# Minibinder design against a Clostridia phage protein

The target was a phage protein from Clostridia.

Target sequence: MNIVDVFTKSITNDEIEHKYEYRITKSNIEIYNYGVNNDVQSYGIEIERKDILNGKTINLERDSVYNISPHRHKVQQLTKLLYDNEVSPINAIEILGDYVDEYIIDFDNVLKEISIG

Starting binder sequence: QDPSRSGYELLRIAIRFAQRARENGFRVLEFVFDPFTAELELELEPAGIDEEEAARIIDELIEEAVEEARELGRELDVTV

Predicted complex (target, then binder):
Amino acid sequence: MNIVDVFTKSITNDEIEHKYEYRITKSNIEIYNYGVNNDVQSYGIEIERKDILNGKTINLERDSVYNISPHRHKVQQLTKLLYDNEVSPINAIEILGDYVDEYIIDFDNVLKEISIG
Amino acid sequence: QDPSRSGYELLRIAIRFAQRARENGFRVLEFVFDPFTAELELELEPAGIDEEEAARIIDELIEEAVEEARELGRELDVTV
């Protein structure tokens, strides 16, 4: 698994800097389908927030949901939404919940297309 | 249960787990979920509760989450 995109934003409130990092991950997953293992590329999101006061990190949170979709552009669009709205780690995970069922269907469709070949 | 729908429900169970941990005096330092493997990993930091009580609460939260997943026909693998 490796990081293929990173988006960073910083917001300061009351002398505390909230430094956000939104990362797109890429994994190769094996899916067993009709007696054959298929390798499928899959994308996920990692979200990190550092709280910095007077140059010192006073808090660090990381949240990750892996293997959201085999389609990079869908994960990129979702990551941009989180980035543009400065979504915190745990709130981002709740938002992702609304999309996971749709994205799991994408894996089924990719497997059907492979098996046709 | 429809396999595509269960991934959404497992994520909701995982989010509820994290919320309940916060309500019981934990900070959630790390949340990792994979809807494909049904694996949930959390790093929790207790605030103002002793180790024995923290362990008991975590065991109760895990038991509840695993039972909720089983009602959906799924096994949720929880690591704290």

All structures and outcomes described here were computed, and none was measured in an experiment.

Round 1. The F31I change was predicted to hurt binding. Phe31, on the binder's first strand, had made backbone hydrogen bonds to target Arg62, Asp63 and Ser64 while resting against Asp63 and Ile93. Isoleucine kept the hydrogen bonds but no longer reached target Ile93. Binder Leu11 also left target Val100, although binder Glu30 gained contact with target Arg62. The shorter side chain probably could not span the gap to the target's helix.

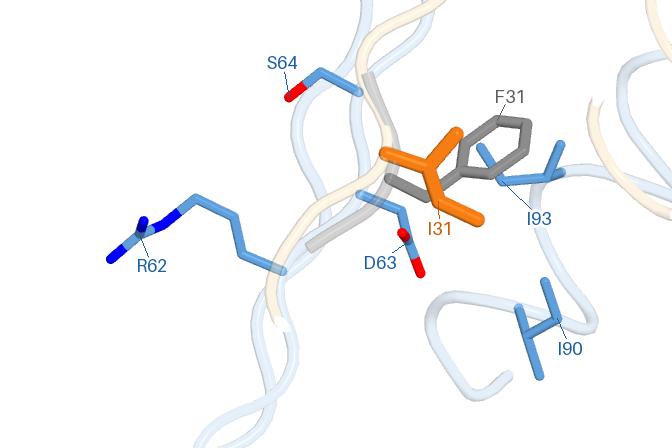
F31I, with the old side chain in gray, the new one in orange, and target Arg62, Asp63, Ser64, Ile90 and Ile93 in blue. In every panel, a dashed line is a polar contact in that particular model; some don't hold up in repeat predictions, and the text doesn't count them.

Round 2. What E9I did, basically, was leave predicted binding as it was. Neither glutamate nor isoleucine at this position on the binder's first helix made a lasting contact with the target, which likely explains why removing the charge mattered so little. The starting design remained the reference, the best design so far.

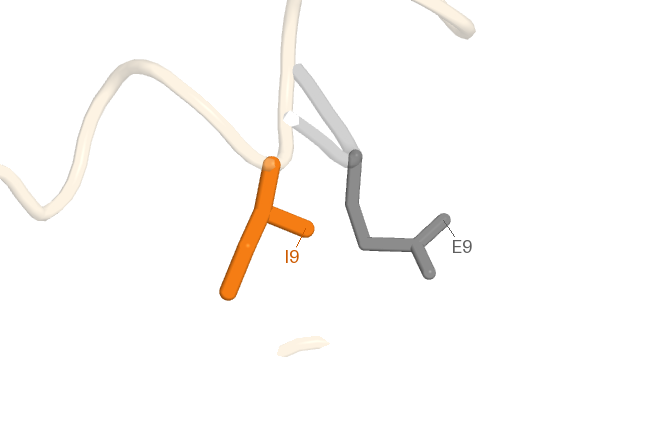
E9I, with the old binder laid onto the new pose and no target residue near enough to be drawn.

Round 3. In the predictions, the F33D variant seemed to bind the target far less strongly than the reference. Binder Phe33 had paired its backbone with target Ser64 and Tyr66, joining the two strands, and the variant could not be placed reliably on the target. Aspartate is a poor strand former and is costly to bury, so it may have disrupted this pairing or the binder's own fold.

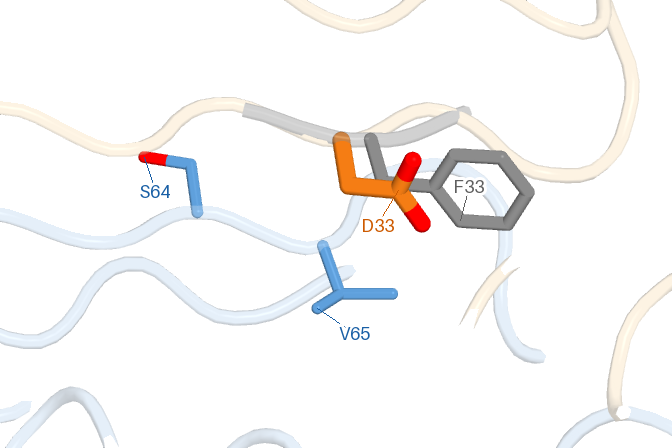
F33D, shown with target Ser64 and Val65.

Round 4. As a result of V32I, computed affinity held about level. Val32 on the binder's first strand lay against target Ser64 and Tyr66, and isoleucine did the same. Both are branched, nonpolar residues that suit a strand, and the extra carbon found no new partner. The reference kept valine.

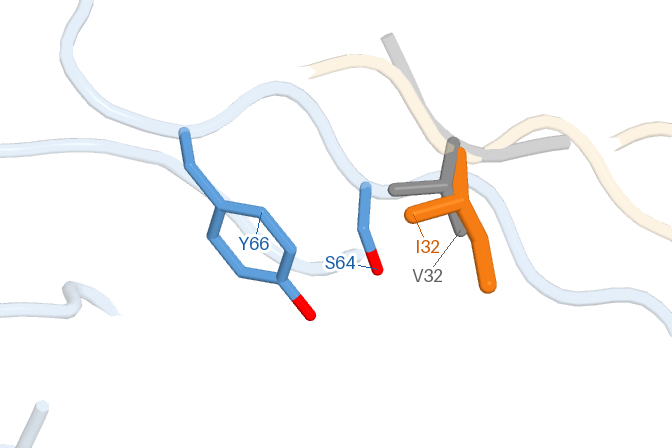
V32I, shown with target Ser64 and Tyr66.

Round 5. The variant with G7V and P35L was predicted to be strongly affinity-lowering. Gly7 in the binder's first helix had only grazed target Ile104, and Pro35 in the binder loop after the first strand had grazed target Val65, Tyr66 and Asn67. No dependable complex emerged with both replaced, and the pair was dropped. Valine might have crowded a space that only glycine fitted, but this round could not separate the two replacements.

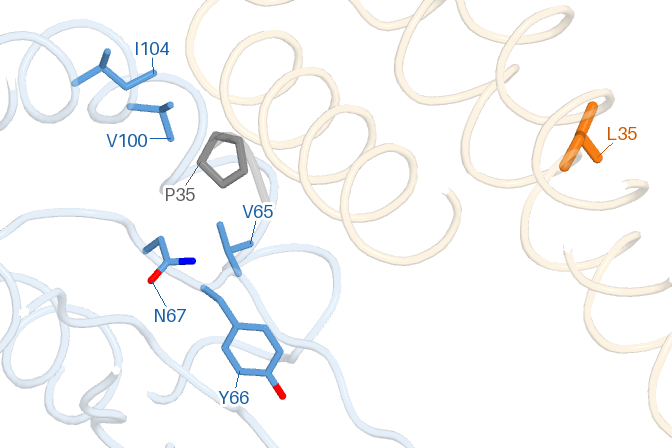
P35L, with the variant laid onto the earlier design's pose beside target Val65, Tyr66, Asn67, Val100 and Ile104.

Round 6. The combined E30D and F36L change hurt modelled binding. Phe36 in the binder's loop had touched target Ile29, Ile31, Asn67 and Phe107, whereas leucine reached only the last two. On the binder's strand, Glu30 had brushed target Arg62 and Asp63, and aspartate brushed Arg62 alone. Losing cover of the two target isoleucines was the likelier cause, though neither replacement was tested separately.

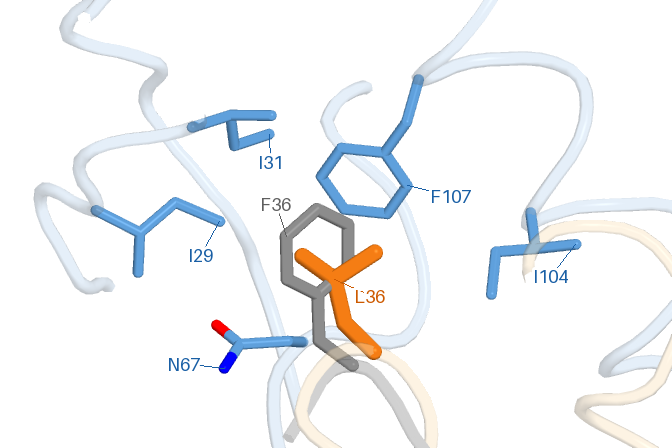
F36L, shown with target Ile29, Ile31, Asn67, Ile104 and Phe107.

Round 7. What D34N did was reduce predicted binding. Asp34, at the end of the binder's first strand, had sat against target Tyr66 and Asn67 and hydrogen-bonded to the latter. Asparagine lost these contacts and only skimmed target Ile29, while binder Val32 came away from target Ser64. The two side chains are nearly the same size, so aspartate's charge or its strength as a hydrogen-bond acceptor probably mattered.

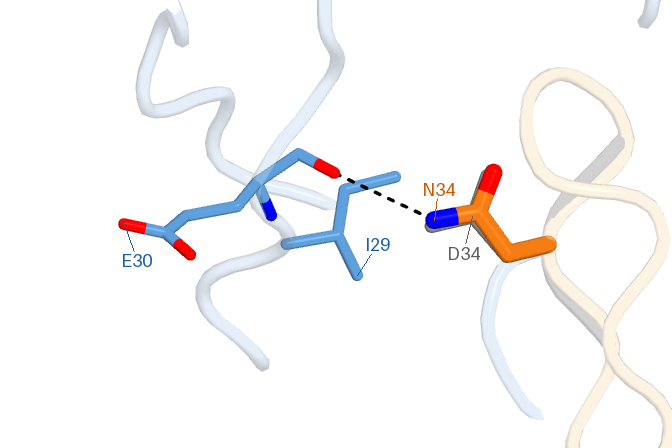
D34N, with the old binder laid onto the new pose beside target Ile29 and Glu30.

Round 8. The S4M variant appeared, as modelled, to bind more strongly than the reference. Ser4, early in the binder's first helix, had hardly reached target Ile104 and Ile105. Methionine settled against target Ile29, Ile31 and Phe107, a nonpolar patch that plausibly suited its long, flexible side chain. Binder Arg5 also gained a salt bridge with target Asp108, and binder Phe36 traded target Ile31 for Glu30. This variant became the reference.

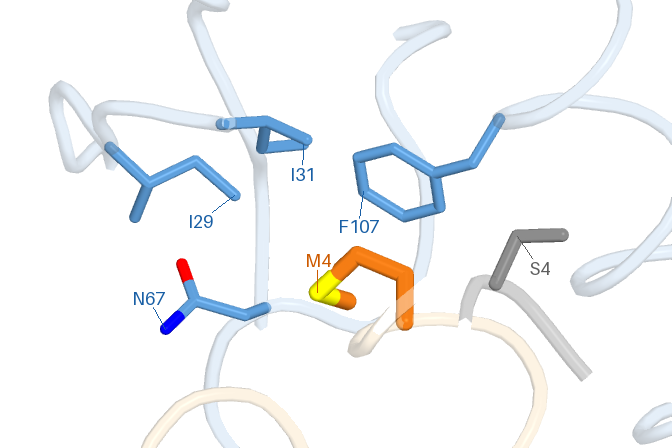
S4M, with the old binder laid onto the new pose beside target Ile29, Ile31, Asn67 and Phe107.

Round 9. With Q19R, predicted affinity stayed about the same. In the reference, Gln19 on the binder's first helix made only marginal contact with target Glu94, and arginine formed a salt bridge with it. Binder Arg22 already paired with that glutamate, so a second positive charge may have had little to add. The reference was unchanged.

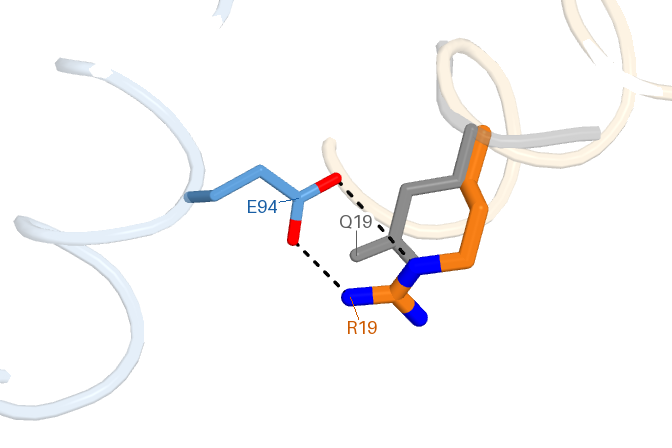
Q19R, shown with target Glu94.

Round 10. The variant carrying M4E and F36E was computed to be sharply affinity-lowering. Binder Glu4 still met target Ile31 and Phe107 but lost Ile29, while binder Glu36 kept target Ile29 and lost Glu30 and Asn67. Binder Tyr8 parted from target Ile68 and Tyr103, and binder Val32 from target Tyr66. New contacts by binder Ile15 and Ala18 did not compensate. Two negative charges against a nonpolar patch were probably costly, though the share of each was unknown.

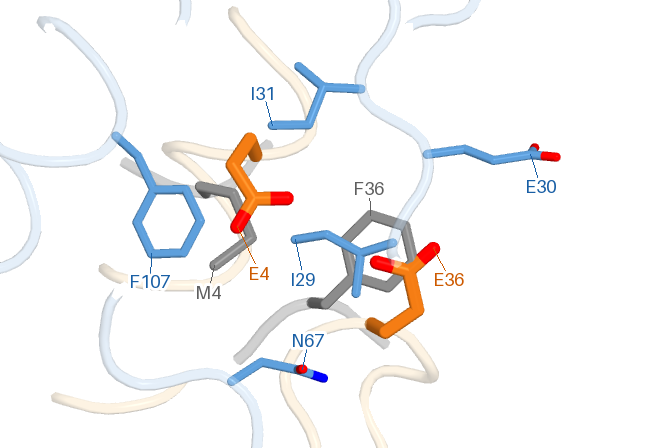
M4E and F36E, shown with target Ile29, Glu30, Ile31, Asn67 and Phe107.

Round 11. The L11A change was expected to hurt binding. Leu11 on the binder's first helix had leaned on target Val65 and Val100, and alanine held no stable contact with the target. Binder Arg5 also lost target Ile104, and binder Tyr8 lost both target Tyr103 and its hydrogen bond to the backbone of target Ile68. The small side chain likely left a gap that loosened the neighbouring part of the helix.

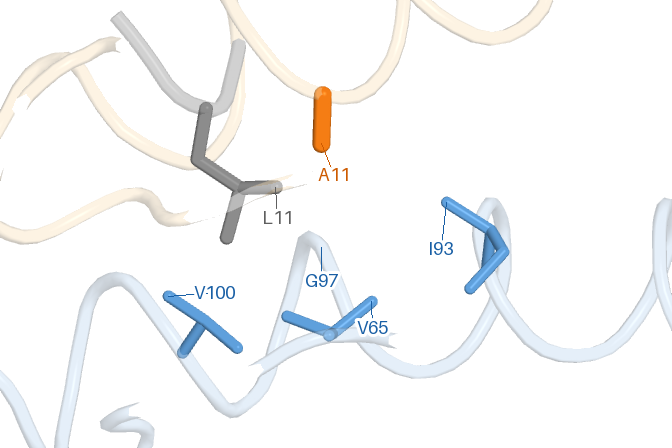
L11A, shown with target Val65, Ile93, Gly97 and Val100.

Round 12. What L11F and F31L did together was reduce computed binding. Binder Phe11 kept target Val65 and Val100 and added Leu96 and Gly97. Binder Leu31 retained the strand pairing and target Ile93, but lost target Val65 and both the packing and the hydrogen bond with Asp63. Binder Tyr8 shifted from target Asn67 and Ile68 to Asp101. The losses along the strand may have outweighed the gains on the helix, and the pair was not kept.

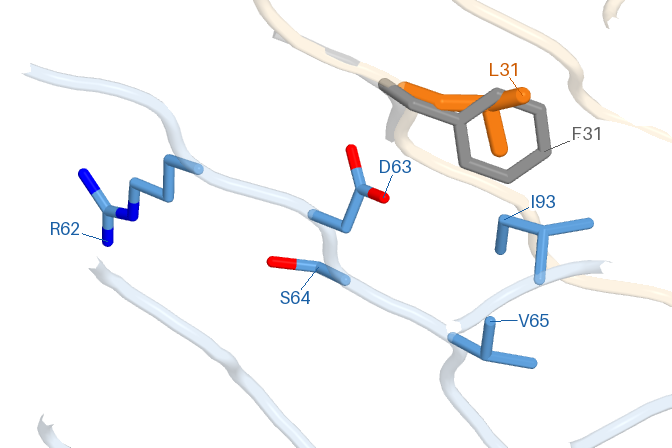
F31L, shown with target Arg62, Asp63, Ser64, Val65 and Ile93.

Round 13. It seemed from the predictions that the L11I variant bound less strongly than the reference. Isoleucine kept target Val65 and Val100 and added Gly97, so its own contacts did not explain the result. Elsewhere, binder Tyr8 lost its packing against target Ile68 and Tyr103, and binder Arg12 left target Val100 while gaining a salt bridge with Asp98. Branching close to the backbone may have altered how the helix sat.

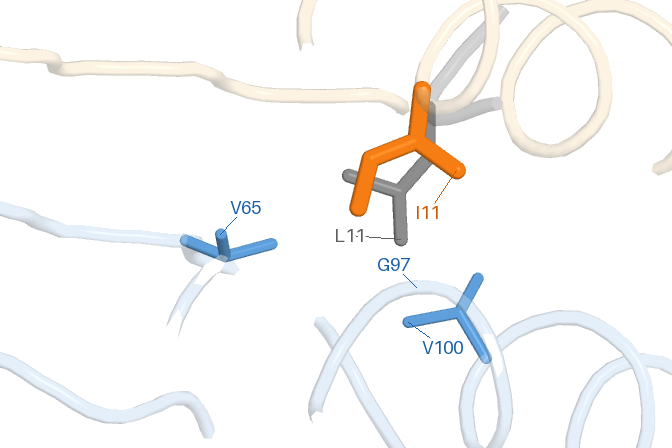
L11I, shown with target Val65, Gly97 and Val100.

Round 14. After R22V, modelled affinity roughly held. Arg22 on the binder's first helix had lain against target Ile90 and formed a salt bridge with target Glu94, whereas valine only grazed Ile90. Giving up both interactions at no clear cost suggested that this end of the helix contributed little. The reference kept arginine.

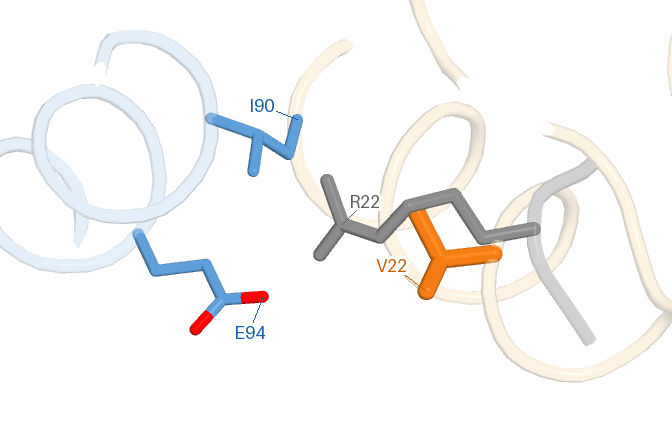
R22V, shown with target Ile90 and Glu94.

Round 15. The P35L change helped predicted binding. Binder Pro35 had rested on target Asn67 alone. Leucine contacted target Val65, Asn67 and Ile68 and made a backbone hydrogen bond with target Tyr66. Unlike proline, leucine has a backbone NH to donate, which probably extended the strand pairing. In exchange, binder Tyr8 gave up contacts with target Asn67 and Ile68, and binder Leu11 lost target Val65. P35L joined S4M in the reference. This pointed to G7V as the problem in round 5, although that variant also lacked Met4.

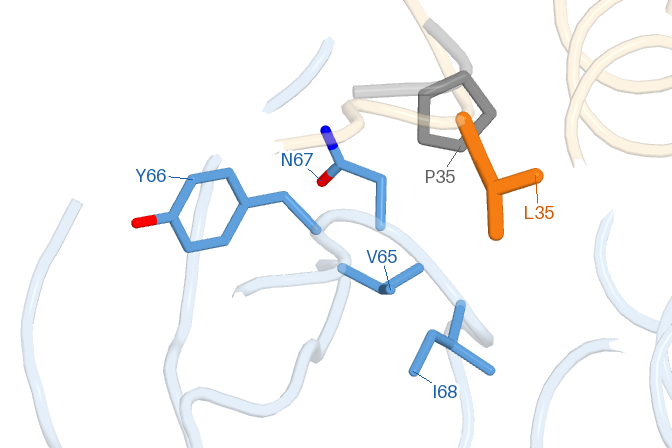
P35L, shown with target Val65, Tyr66, Asn67 and Ile68.

Round 16. The F31Y change was predicted to hurt binding severely. Binder Phe31 had hydrogen-bonded through its backbone to the target's strand and nestled against target Asp63 and Ile93. With tyrosine, no trustworthy bound arrangement was found. The only addition was a hydroxyl group, which may have been too polar or too bulky for the space around the ring.

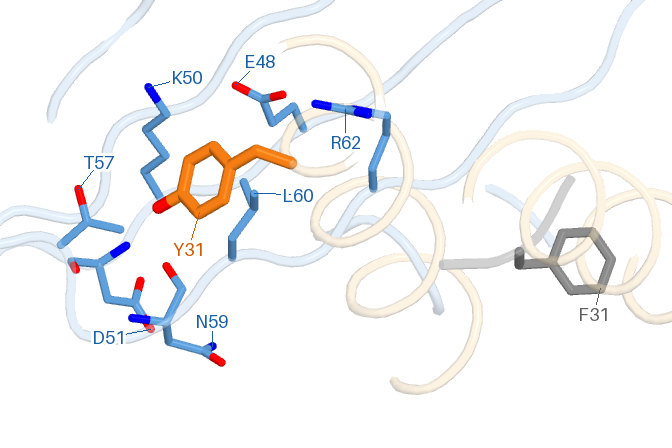
F31Y, with the variant laid onto the earlier design's pose and target Glu48, Lys50, Asp51, Thr57, Asn59, Leu60 and Arg62 drawn.

Round 17. What L11F and Q19R did, basically, was boost predicted binding. Binder Leu11 had touched only target Val100, while phenylalanine covered Val65, Leu96, Gly97 and Val100. Binder Arg19 turned a hydrogen bond with target Glu94 into a salt bridge. Binder Ile15 lost target Glu94, and binder Phe31 no longer packed against target Asp63. Since Q19R had been neutral on an earlier reference, fuller nonpolar packing by Phe11 was the likelier source of the gain, but L11F was never tested alone. Both replacements were carried forward.

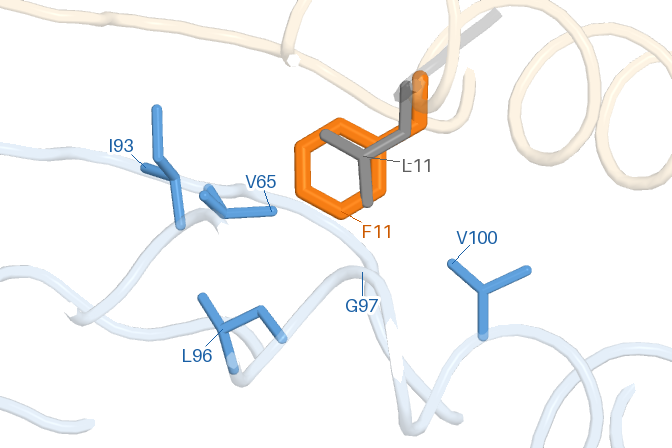
L11F, shown with target Val65, Ile93, Leu96, Gly97 and Val100.

Round 18. The M4I variant seemed, by computation, to bind less strongly than the reference. Binder Met4 by then lay against target Asn67 and Phe107, and isoleucine met target Ile31, Ile104 and Phe107. Binder Tyr8 lost its hydrogen bond to the backbone of target Ile68 but gained target Asp101, and binder Ile15 regained target Glu94. The contacts gave no clear explanation, though a stiffer, branched side chain may have suited this helical position less well.

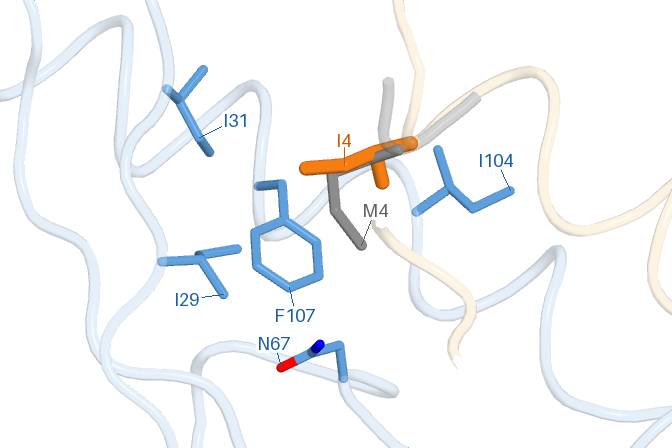
M4I, shown with target Ile29, Ile31, Asn67, Ile104 and Phe107.

The best design overall was the reference from round 17, which carried S4M, L11F, Q19R and P35L. It was predicted to bind far better than the starting design, and its interface was modelled with confidence.

Final binder sequence: QDPMRSGYELFRIAIRFARRARENGFRVLEFVFDLFTAELELELEPAGIDEEEAARIIDELIEEAVEEARELGRELDVTV

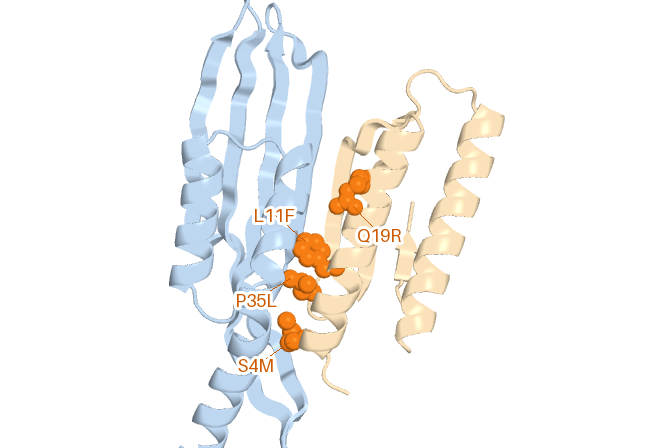
The whole final complex, with the target in pale blue, the binder in pale orange and the side chains that differ from the start as orange spheres.

The predictions favored a binder strand that paired, through the backbone at positions 29, 31, 33 and 35, with target Arg62, Ser64 and Tyr66. Along this stretch of the binder they preferred phenylalanine at 31 to reach target Ile93, phenylalanine at 33, aspartate at 34 to hydrogen-bond with target Asn67, and leucine over proline at 35. Valine and isoleucine served about equally at 32. Binder Phe36, beside target Ile29, appeared worth keeping, although it was only ever replaced alongside another residue.

On the binder's first helix, the predictions favored flexible, nonpolar methionine at 4 against target Phe107, and a large nonpolar residue at 11 against target Val65 and Val100. Phenylalanine did best there when accompanied by binder Arg19 and Phe31. Binder Tyr8 was never replaced, but several variants with weaker predicted binding lost its contacts with target Ile68 or Tyr103. Single replacements at binder positions 9, 19 and 22 made little difference, even when they added or removed a salt bridge to target Glu94.

The binder changes that the predictions disfavored on their own were isoleucine or especially tyrosine at 31, aspartate at 33, asparagine at 34, alanine or isoleucine at 11, and isoleucine at 4. Paired replacements also argued, less directly, against valine at 7, leucine at 31 or 36, and negative charges at 4 and 36 facing the target's nonpolar patch.